# Fitting antibody side chains to a barstar domain

The surface covered by this antibody Fv combines an acidic helix, an adjoining glycine-rich loop and neighboring helices dotted with alanines. It belongs to a barstar (barnase inhibitor) domain-containing protein from Planctomycetota. All structures here are computer models, and every effect on binding was predicted from them rather than measured.

Target sequence: MLIRIDARRLTDAAGLHATLSEVLGFPAGYGKNLDALVDCLTHLDDPKAGMTKVHVLPGQVALLVIDHLTGKSAKEAAQVTALLDAVAFVNWRRLEKGQPPVLAVAYDHG

Starting antibody: VH: EVQLQQSGAELVRPGASVKLSCTASGFSVADSYMHWVKQRPEQGLEWIGRIFPGKGIIRYAPKFQDKATITADTSSNTAYLQLSSLTSEDTAVYYCTREEFDDDILKNYWGQGTTLTVSS VL: DIQMTQTTSSLSASLGDRVTISCRASQDIYDELNWYQQKPDGTVKLLIYYADRLQSGVPSRFSGSGSGTDYSLTISNLEQEDIATYFCQQVTRAPWTFGGGTKVEIK

A model of the two together, with the target as the first chain:
Amino acid sequence: MLIRIDARRLTDAAGLHATLSEVLGFPAGYGKNLDALVDCLTHLDDPKAGMTKVHVLPGQVALLVIDHLTGKSAKEAAQVTALLDAVAFVNWRRLEKGQPPVLAVAYDHG
Amino acid sequence: EVQLQQSGAELVRPGASVKLSCTASGFSVADSYMHWVKQRPEQGLEWIGRIFPGKGIIRYAPKFQDKATITADTSSNTAYLQLSSLTSEDTAVYYCTREEFDDDILKNYWGQGTTLTVSS
Amino acid sequence: DIQMTQTTSSLSASLGDRVTISCRASQDIYDELNWYQQKPDGTVKLLIYYADRLQSGVPSRFSGSGSGTDYSLTISNLEQEDIATYFCQQVTRAPWTFGGGTKVEIK
């Protein structure tokens, strides 16, 4: 599963959350903070939780590809770091419970 | 008008349990995160946990994992906090709060607080 | 856990003063910071979210600023109704910790 994230929208916290909500289909009432993002991503392999419209099969990962990353803005870098921290925390917490990881991130300076 | 009406003050003995309520009007708890917060005069504010009743997702601060049970009843539009094995450390004011985004606008409200006194 | 520090627990100011309240996080919280006002009667209101966004119905004399680990709440023209305790809260990572509060009093 490959999901594209447009870095031109990663300009502040609101932009990060709007982008991820749109590409992964988060539910109404999404909390729009990193804690809420972690909650939604933790359930990527559980369609019945209703936390996303995009899902992975058990043992598979969603590849988040960050497009249009410039590497030239401190605001862009901060939000990319926030996303990476969220992904790492989700995978860490799952691995601690004996569950497989659900996420990977790729990007290109392009 | 949005309101969160919390249950009245409680005086209980050590070792007992208590269940505090928080009834919402003007919005549906099913569409919100409902949080509980403890306040003691010298200890400040402590986040206990939250529930997203529409999906049944619950999370606790580790400190309260074995003390608190958070539930909600969407048909009565009410969130609950149950505290077990009460001690003097549980004497505090307990707030329920609403957290919901409508697009990028955060909707946040606090109930009036419920005073719990644990005394022999 | 992310620790939130408000080093000033109490301050006194005159009506009309500019008041600044500081809050520091133990790690980057990516601007996911709320400011709350608690009146003496216990009533709590959200003032600021995302570090600098003013909540609807909050007077424009309130503003928030900061980034990374260092954040501030400013009251540009202190009024009698602003006598309260002000708390910051991070919402980046549970448990969602609060600062210890800063009580504002009239000198």
């Amino acid at each position: 599963m490959l999901i594209r994230i447009d870095a031109r929208r990663l300009t502040d916290a609101a932009g990060l959350h709007a982008t991820l909500s749109e590409v992964l289909g988060f539910p109404a009432g999404y909390g729009k903070n990193l804690d809420a993002l972690v909650d939604c991503l933790t359930h990527l392999d559980d369609p019945k939780a209703g936390m996303t419209k995009v899902h992975v099969l058990p043992g598979q990962v969603a590849l988040l590809v960050i497009d249009h990353l410039t590497g030239k803005s401190a605001k862009e870098a901060a939000q990319v770091t926030a996303l990476l921290d969220a992904v790492a925390f989700v995978n860490w917490r799952r691995l601690e419970k004996g569950q497989p990881p659900v996420l990977a991130v790729a990007y290109d300076h392009g | 008008e949005v309101q969160l009406q919390q249950s009245g003050a409680e005086l209980v003995r050590p070792g007992a349990s208590v269940k505090l309520s928080c009834t919402a009007s003007g919005f549906s708890v099913a569409d919100s995160y409902m949080h509980w917060v403890k306040q003691r005069p010298e200890q400040g504010l402590e986040w206990i946990g939250r529930i997203f009743p529409g999906k049944g997702i619950i999370r606790y601060a580790p400190k309260f994992q074995d003390k608190a049970t958070i539930t909600a009843d969407t048909s009565s539009n009410t969130a609950y906090l149950q505290l077990s094995s009460l001690t003097s450390e549980d004497t505090a004011v307990y707030y329920c709060t609403r957290e919901e985004f409508d697009d990028d606008i955060l909707k946040n409200y606090w109930g009036q607080g419920t005073t719990l006194t644990v005394s022999s | 856990d992310i620790q939130m520090t408000q080093t000033t627990s109490s301050l006194s100011a005159s009506l009309g003063d500019r008041v600044t309240i500081s809050c520091r996080a133990s790690q980057d919280i990516y601007d996911e910071l709320n400011w709350y006002q608690q009146k003496p009667d216990g009533t709590v209101k959200l003032l600021i979210y995302y570090a600098d966004r003013l909540q609807s119905g909050v007077p424009s004399r309130f503003s928030g600023s900061g980034s990374g680990t260092d954040y501030s709440l400013t009251i540009s023209n202190l009024e009698q109704e602003d006598i309260a305790t002000y708390f910051c809260q991070q919402v980046t990572r549970a448990p969602w910790t609060f600062g210890g509060g800063t009580k504002v009093e009239i000198k």

Antibody residues carry H: for the heavy chain or L: for the light chain, and are numbered sequentially along each chain. Unprefixed residues belong to the target, so H17 is a target histidine and L34 a target leucine.

In the starting model, H:R50 and H:R59 formed salt bridges with D35 and D39, while CDR-H3 lay against G31, K32 and N33. The light chain spread from A13 and A14, across L34, to T81 through F89. Each mutant was built on the best design so far, called the incumbent, and compared with it.

## 1. L:Y30→R

L:Y30, in CDR-L1, rested against L34, T81 and A82 and hydrogen-bonded to D85. With arginine there, predicted binding was much weaker.

The mutant could not be placed reliably on the target, so its contacts are unknown. Arginine could in principle pair with D85, but it probably made a poor substitute for a flat ring on this largely nonpolar patch.

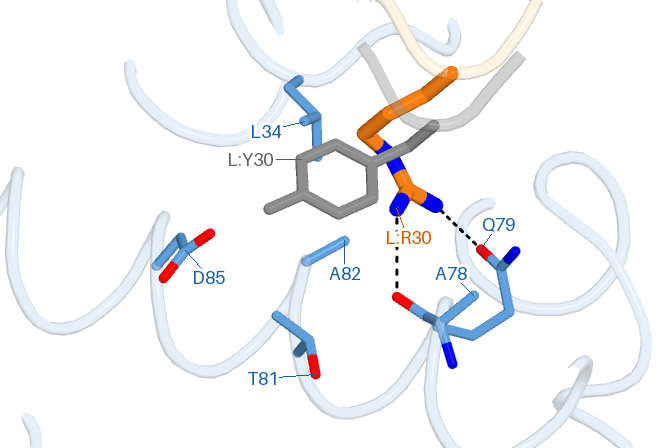
L:Y30→R near L34, T81, A82 and D85, with the old side chain in gray, the new one in orange and target residues in blue. Here and below, any dashes link polar atoms that lie close in one sampled model; the text goes by what most predictions agree on, which may be fewer bonds.

## 2. L:E32→D

Also in CDR-L1, L:E32 lay along N33 and L34, hydrogen-bonding to H17 and the L34 backbone. The aspartate mutant came out far behind in the prediction.

It kept the N33 contact and the backbone bond, but lost H17 and the packing against L34. L:W96 also lost its bond to D35. The charge was unchanged, which suggests that glutamate's reach mattered.

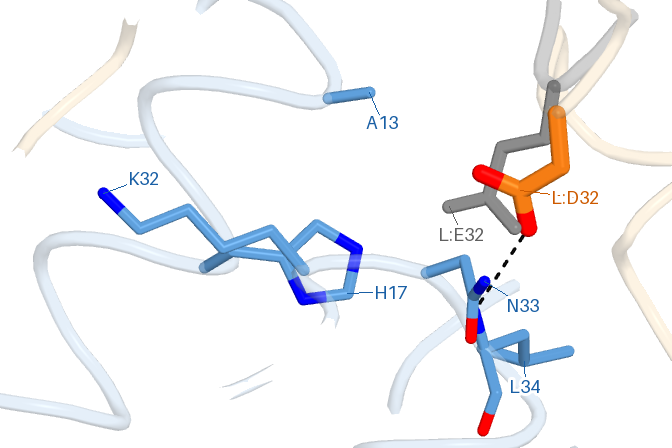
L:E32→D beside H17, N33 and L34.

## 3. L:Y30→L

Leucine was next to replace the tyrosine spanning L34, T81, A82 and D85. Predicted affinity was far lower.

Of those partners, leucine retained only A82. Hydrophobicity alone was apparently insufficient: tyrosine offered both a broad ring and a hydroxyl for D85.

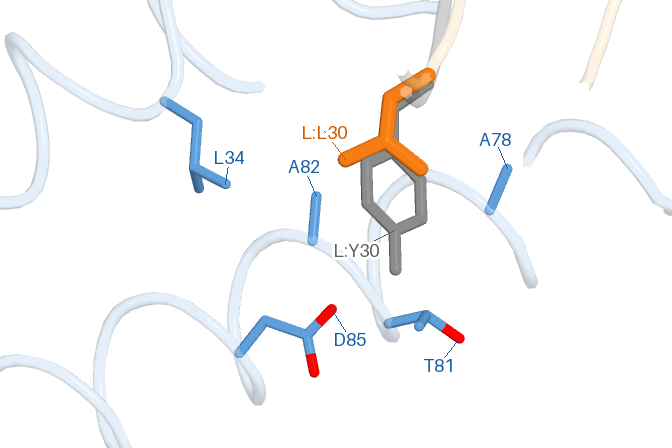
L:Y30→L with L34, T81, A82 and D85.

## 4. L:E32→W

Tryptophan took the place of the glutamate linking H17 to the L34 backbone. This mutant was expected to be a much weaker binder.

Modelling gave no dependable arrangement of the complex. A bulky indole cannot accept hydrogen bonds as a carboxylate does, and it may also have crowded the site.

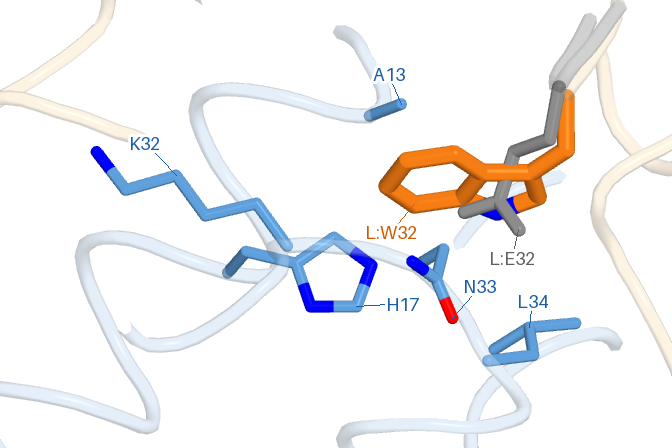
L:E32→W near H17, K32, N33 and L34.

## 5. L:T92→R

L:T92, in CDR-L3, touched L34, and its backbone hydrogen-bonded to that of D35. Arginine was predicted to be strongly deleterious.

It still touched L34 and reached A82, bonding to its backbone, but the bond with D35 disappeared. L:Y30 and L:E32 lost their packing against L34, and L:V91 left N33. The larger side chain probably disturbed the fit of its neighbors, at a cost that new heavy-chain contacts did not repay.

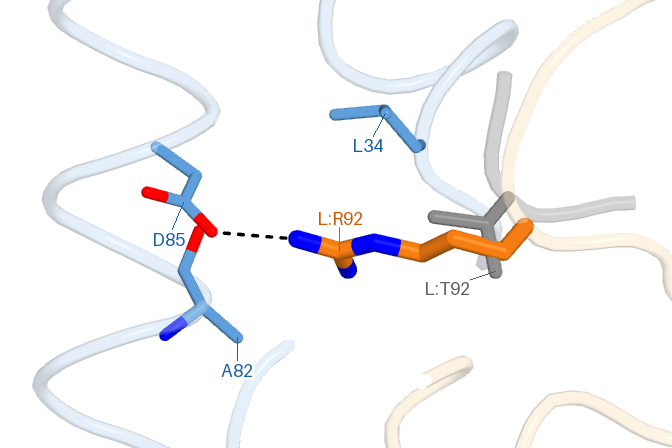
L:T92→R among L34, A82 and D85.

## 6. L:Y50→G

In CDR-L2, L:Y50 covered A13 and A14 and hydrogen-bonded to the K32 backbone. Without its side chain, predicted binding was weaker.

Glycine made no lasting contact with the target. H:F52 picked up P27 and M51, but this apparently did not replace the tyrosine's link between helix and loop.

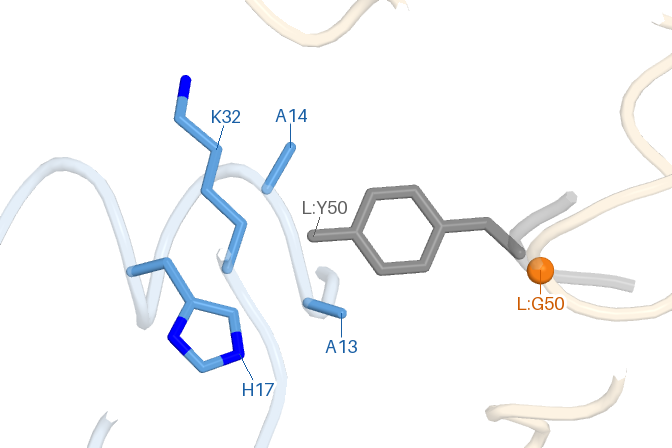
L:Y50→G opposite A13, A14 and K32.

## 7. L:Y50→I

Isoleucine offered a branched, nonpolar alternative to the ring lying over A13 and A14. The mutant came out behind the incumbent in the prediction.

Like glycine, isoleucine failed to engage the target consistently. It was probably too short for the alanines, and it had no polar group for the K32 backbone.

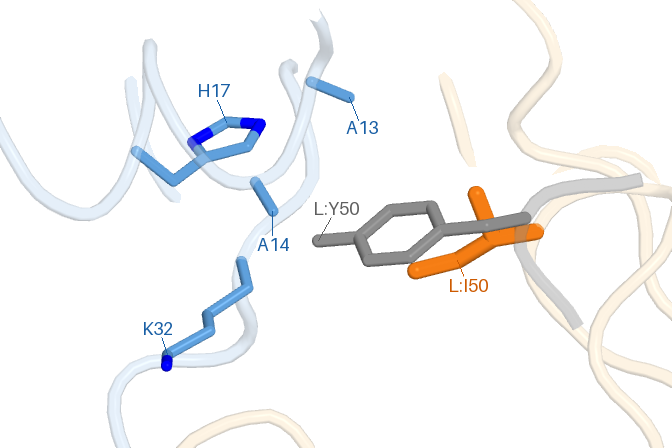
L:Y50→I facing A13, A14 and K32.

## 8. L:Y50→L

The same tyrosine, with its alanine contacts and bond to K32, was changed to leucine. Predicted affinity was again lower.

Leucine reached A14 but neither A13 nor K32, and L:W96 lost its bond to D35. Partial nonpolar contact seemed unable to replace the combination of ring and hydroxyl.

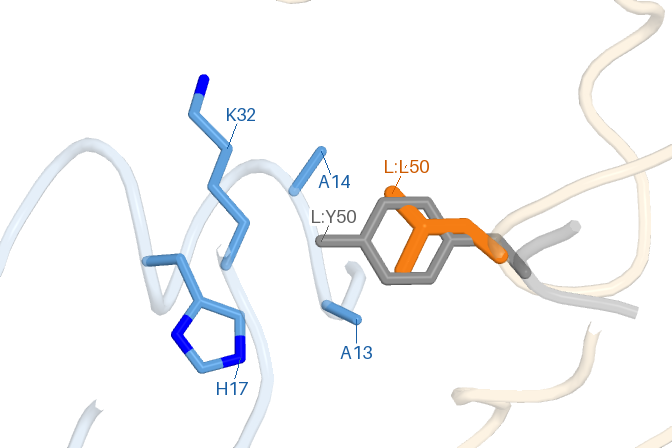
L:Y50→L alongside A13, A14 and K32.

## 9. L:T92→L

Leucine replaced the threonine that sat against L34 and shared a backbone bond with D35. The result was expected to be a far weaker binder.

The L34 contact survived, but the D35 bond did not. As with arginine, L:Y30 came away from L34 and L:V91 from N33. Similar losses from such different side chains suggest that the position needed a compact residue.

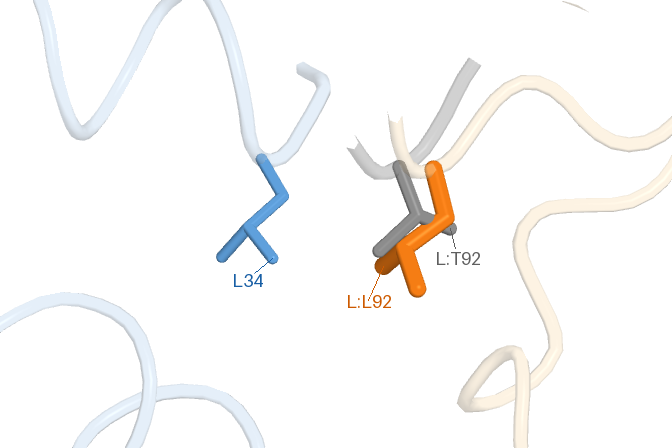
L:T92→L next to L34.

## 10. H:F101→W

H:F101, in CDR-H3, lay against G31 and K32 in the target loop. With tryptophan, predicted binding was stronger, and this mutant became the incumbent.

Tryptophan kept the K32 contact and added a hydrogen bond to the G31 backbone. Its indole NH, which phenylalanine lacks, probably suited the accessible carbonyls of a glycine-rich loop. H:Y33 and H:F52 also gained contact with G29, with H:Y33 bonding to its backbone. The gain came even though H:R50 lost its salt bridges to D35 and D39.

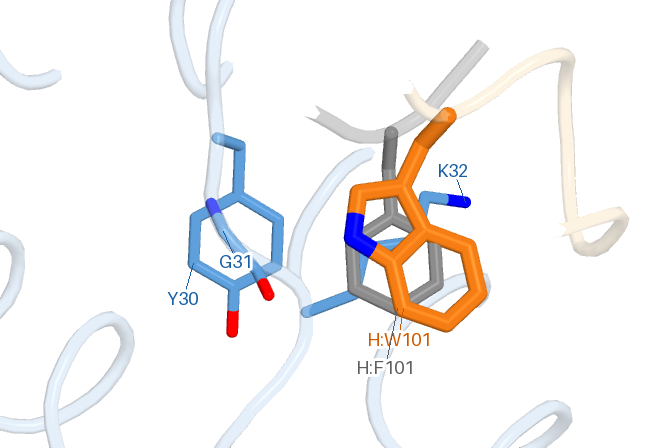
H:F101→W against Y30, G31 and K32.

## 11. L:R93→K

In the new incumbent, L:R93 of CDR-L3 only grazed D35 and F89. Lysine was predicted to be neutral, and the arginine stayed.

Lysine brushed D35 alone. Exchanging one positive residue for another probably cost little where contact was already marginal.

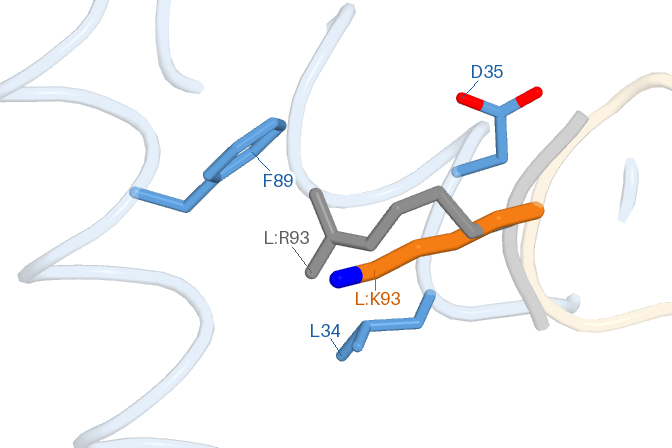
L:R93→K near L34, D35 and F89.

## 12. L:Y50→H

L:Y50 now touched H17 as well as A13 and A14, and still bonded to the K32 backbone. With histidine in its place, predicted affinity was much lower.

The smaller ring kept both alanines and bonded to the A14 backbone, but lost H17 and K32. Every replacement here gave up the K32 bond, pointing to tyrosine's reach and hydroxyl as important. The contacts do not explain why this drop was so large.

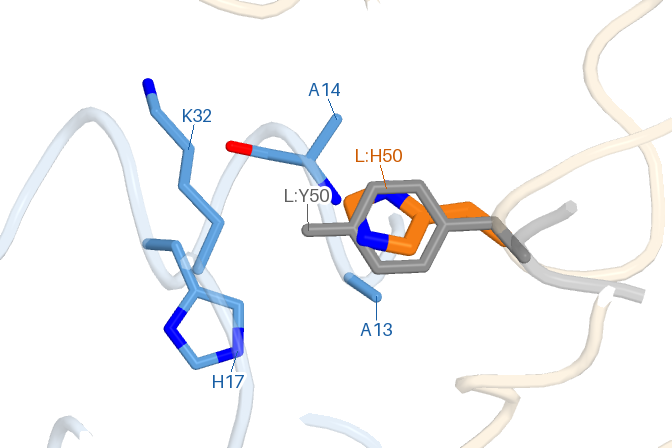
L:Y50→H with A13, A14, H17 and K32.

## 13. L:A94→N

L:A94, in CDR-L3, hydrogen-bonded to D35 through its backbone. The asparagine mutant came out level in the prediction and was not kept.

The bond persisted, as might be expected of one that does not use the side chain. L:W96 regained a bond to D35 while L:Y30 lost packing against D85, changes that may have offset each other.

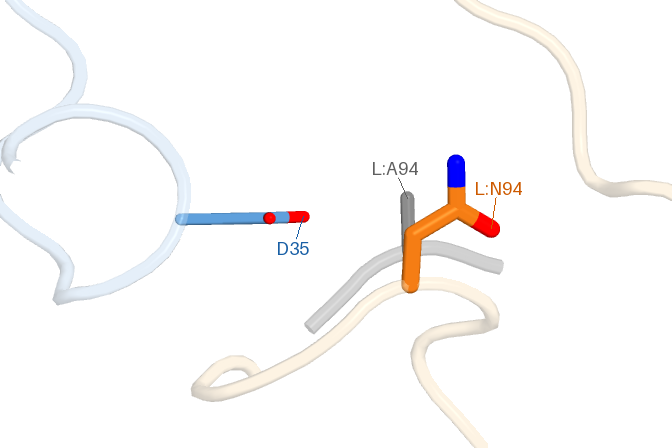
L:A94→N beside D35.

## 14. H:D103→Q

The backbone of H:D103, in CDR-H3, hydrogen-bonded to K32. Predicted binding was essentially unchanged with glutamine, so the incumbent stood.

Glutamine preserved that bond. Despite the nearby lysine, the negative charge at this position appeared to contribute little.

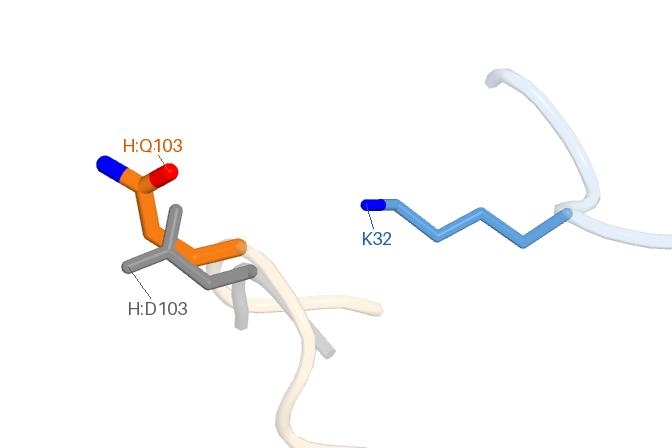
H:D103→Q next to K32.

## 15. H:Y33→K

H:Y33, in CDR-H1, rested on G29 and bonded to its backbone. Lysine left predicted affinity about the same and was not carried forward.

It reproduced both interactions, and H:F52 gained contact with A28. A long side chain ending in a hydrogen-bond donor apparently sufficed in this arrangement.

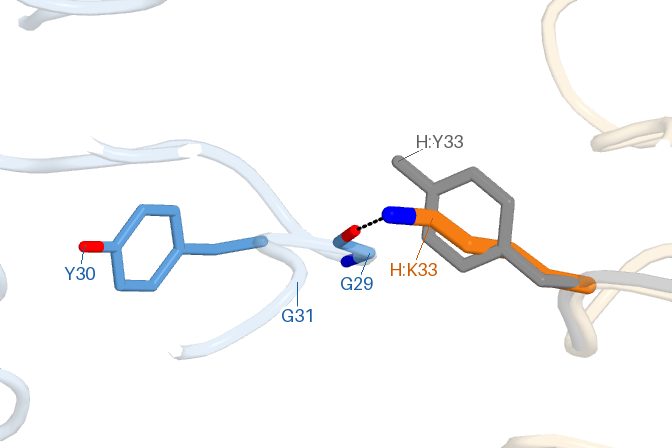
H:Y33→K by G29, Y30 and G31.

## 16. H:S32→G

H:S32, in CDR-H1, had no persistent contact with the target. Glycine was predicted to be beneficial, and the mutant became the incumbent.

Glycine itself only skimmed G29, and the main changes lay elsewhere. H:Y33 left G29 to hydrogen-bond with D39, and H:R50 recovered its salt bridges to D35 and D39, while H:R59 lost its own to D35. Extra room or backbone freedom may have let the heavy chain settle differently against the acidic helix.

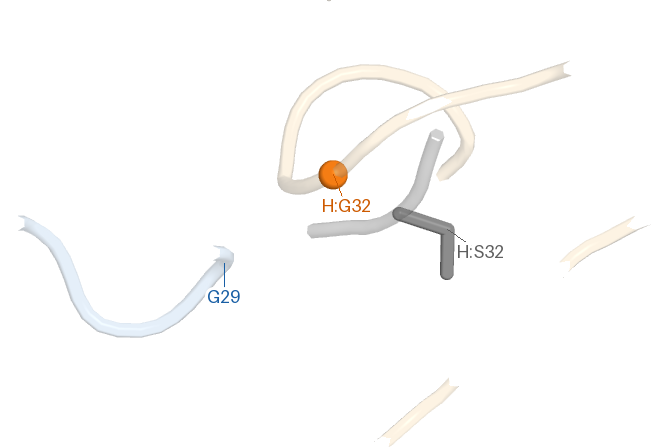
H:S32→G near G29, with the old binder laid onto the new pose.

## What the target wants from a binder

The best design overall was H:S32→G/H:F101→W. Its interface was modelled with confidence, and it was expected to be a much stronger binder than the starting antibody.

Final antibody: VH: EVQLQQSGAELVRPGASVKLSCTASGFSVADGYMHWVKQRPEQGLEWIGRIFPGKGIIRYAPKFQDKATITADTSSNTAYLQLSSLTSEDTAVYYCTREEWDDDILKNYWGQGTTLTVSS VL: DIQMTQTTSSLSASLGDRVTISCRASQDIYDELNWYQQKPDGTVKLLIYYADRLQSGVPSRFSGSGSGTDYSLTISNLEQEDIATYFCQQVTRAPWTFGGGTKVEIK

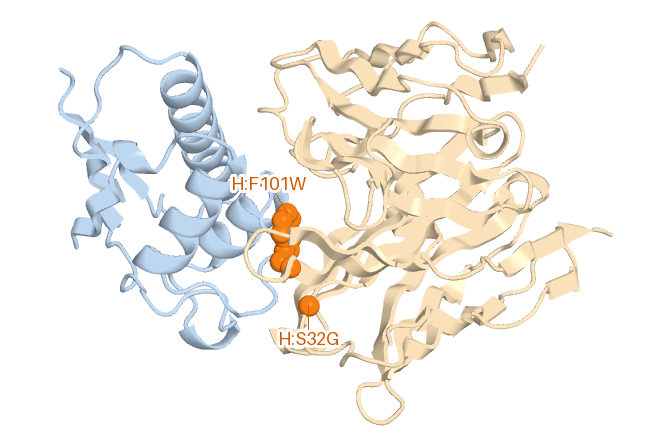
The final complex, with the target in pale blue, the binder in pale orange and the mutated side chains as orange spheres.

On the light chain, the predictions favor side chains that both pack and hydrogen-bond. Tyrosine suits L:30, covering L34, T81 and A82 while reaching D85, and also L:50, linking A13 and A14 to the K32 backbone. L:32 calls for a glutamate long enough to span H17 and L34. L:92 favors compact threonine, which preserved the backbone bond with D35.

On the heavy chain, they favor an aromatic hydrogen-bond donor at H:101 for the G31–K32 loop, and glycine at H:32. In the final model, H:R50, H:R59 and H:Y33 met the acidic helix, while H:F52, H:K55 and H:I57 gathered around M51. Of these, only H:Y33 was varied, and it tolerated lysine before the glycine was introduced.

Marginal or backbone-mediated contacts at L:93, L:94 and H:103 accepted the substitutions tried, without predicted gain. The predictions argue against replacing either light-chain contact tyrosine, shortening or enlarging L:E32, and adding bulk at L:92.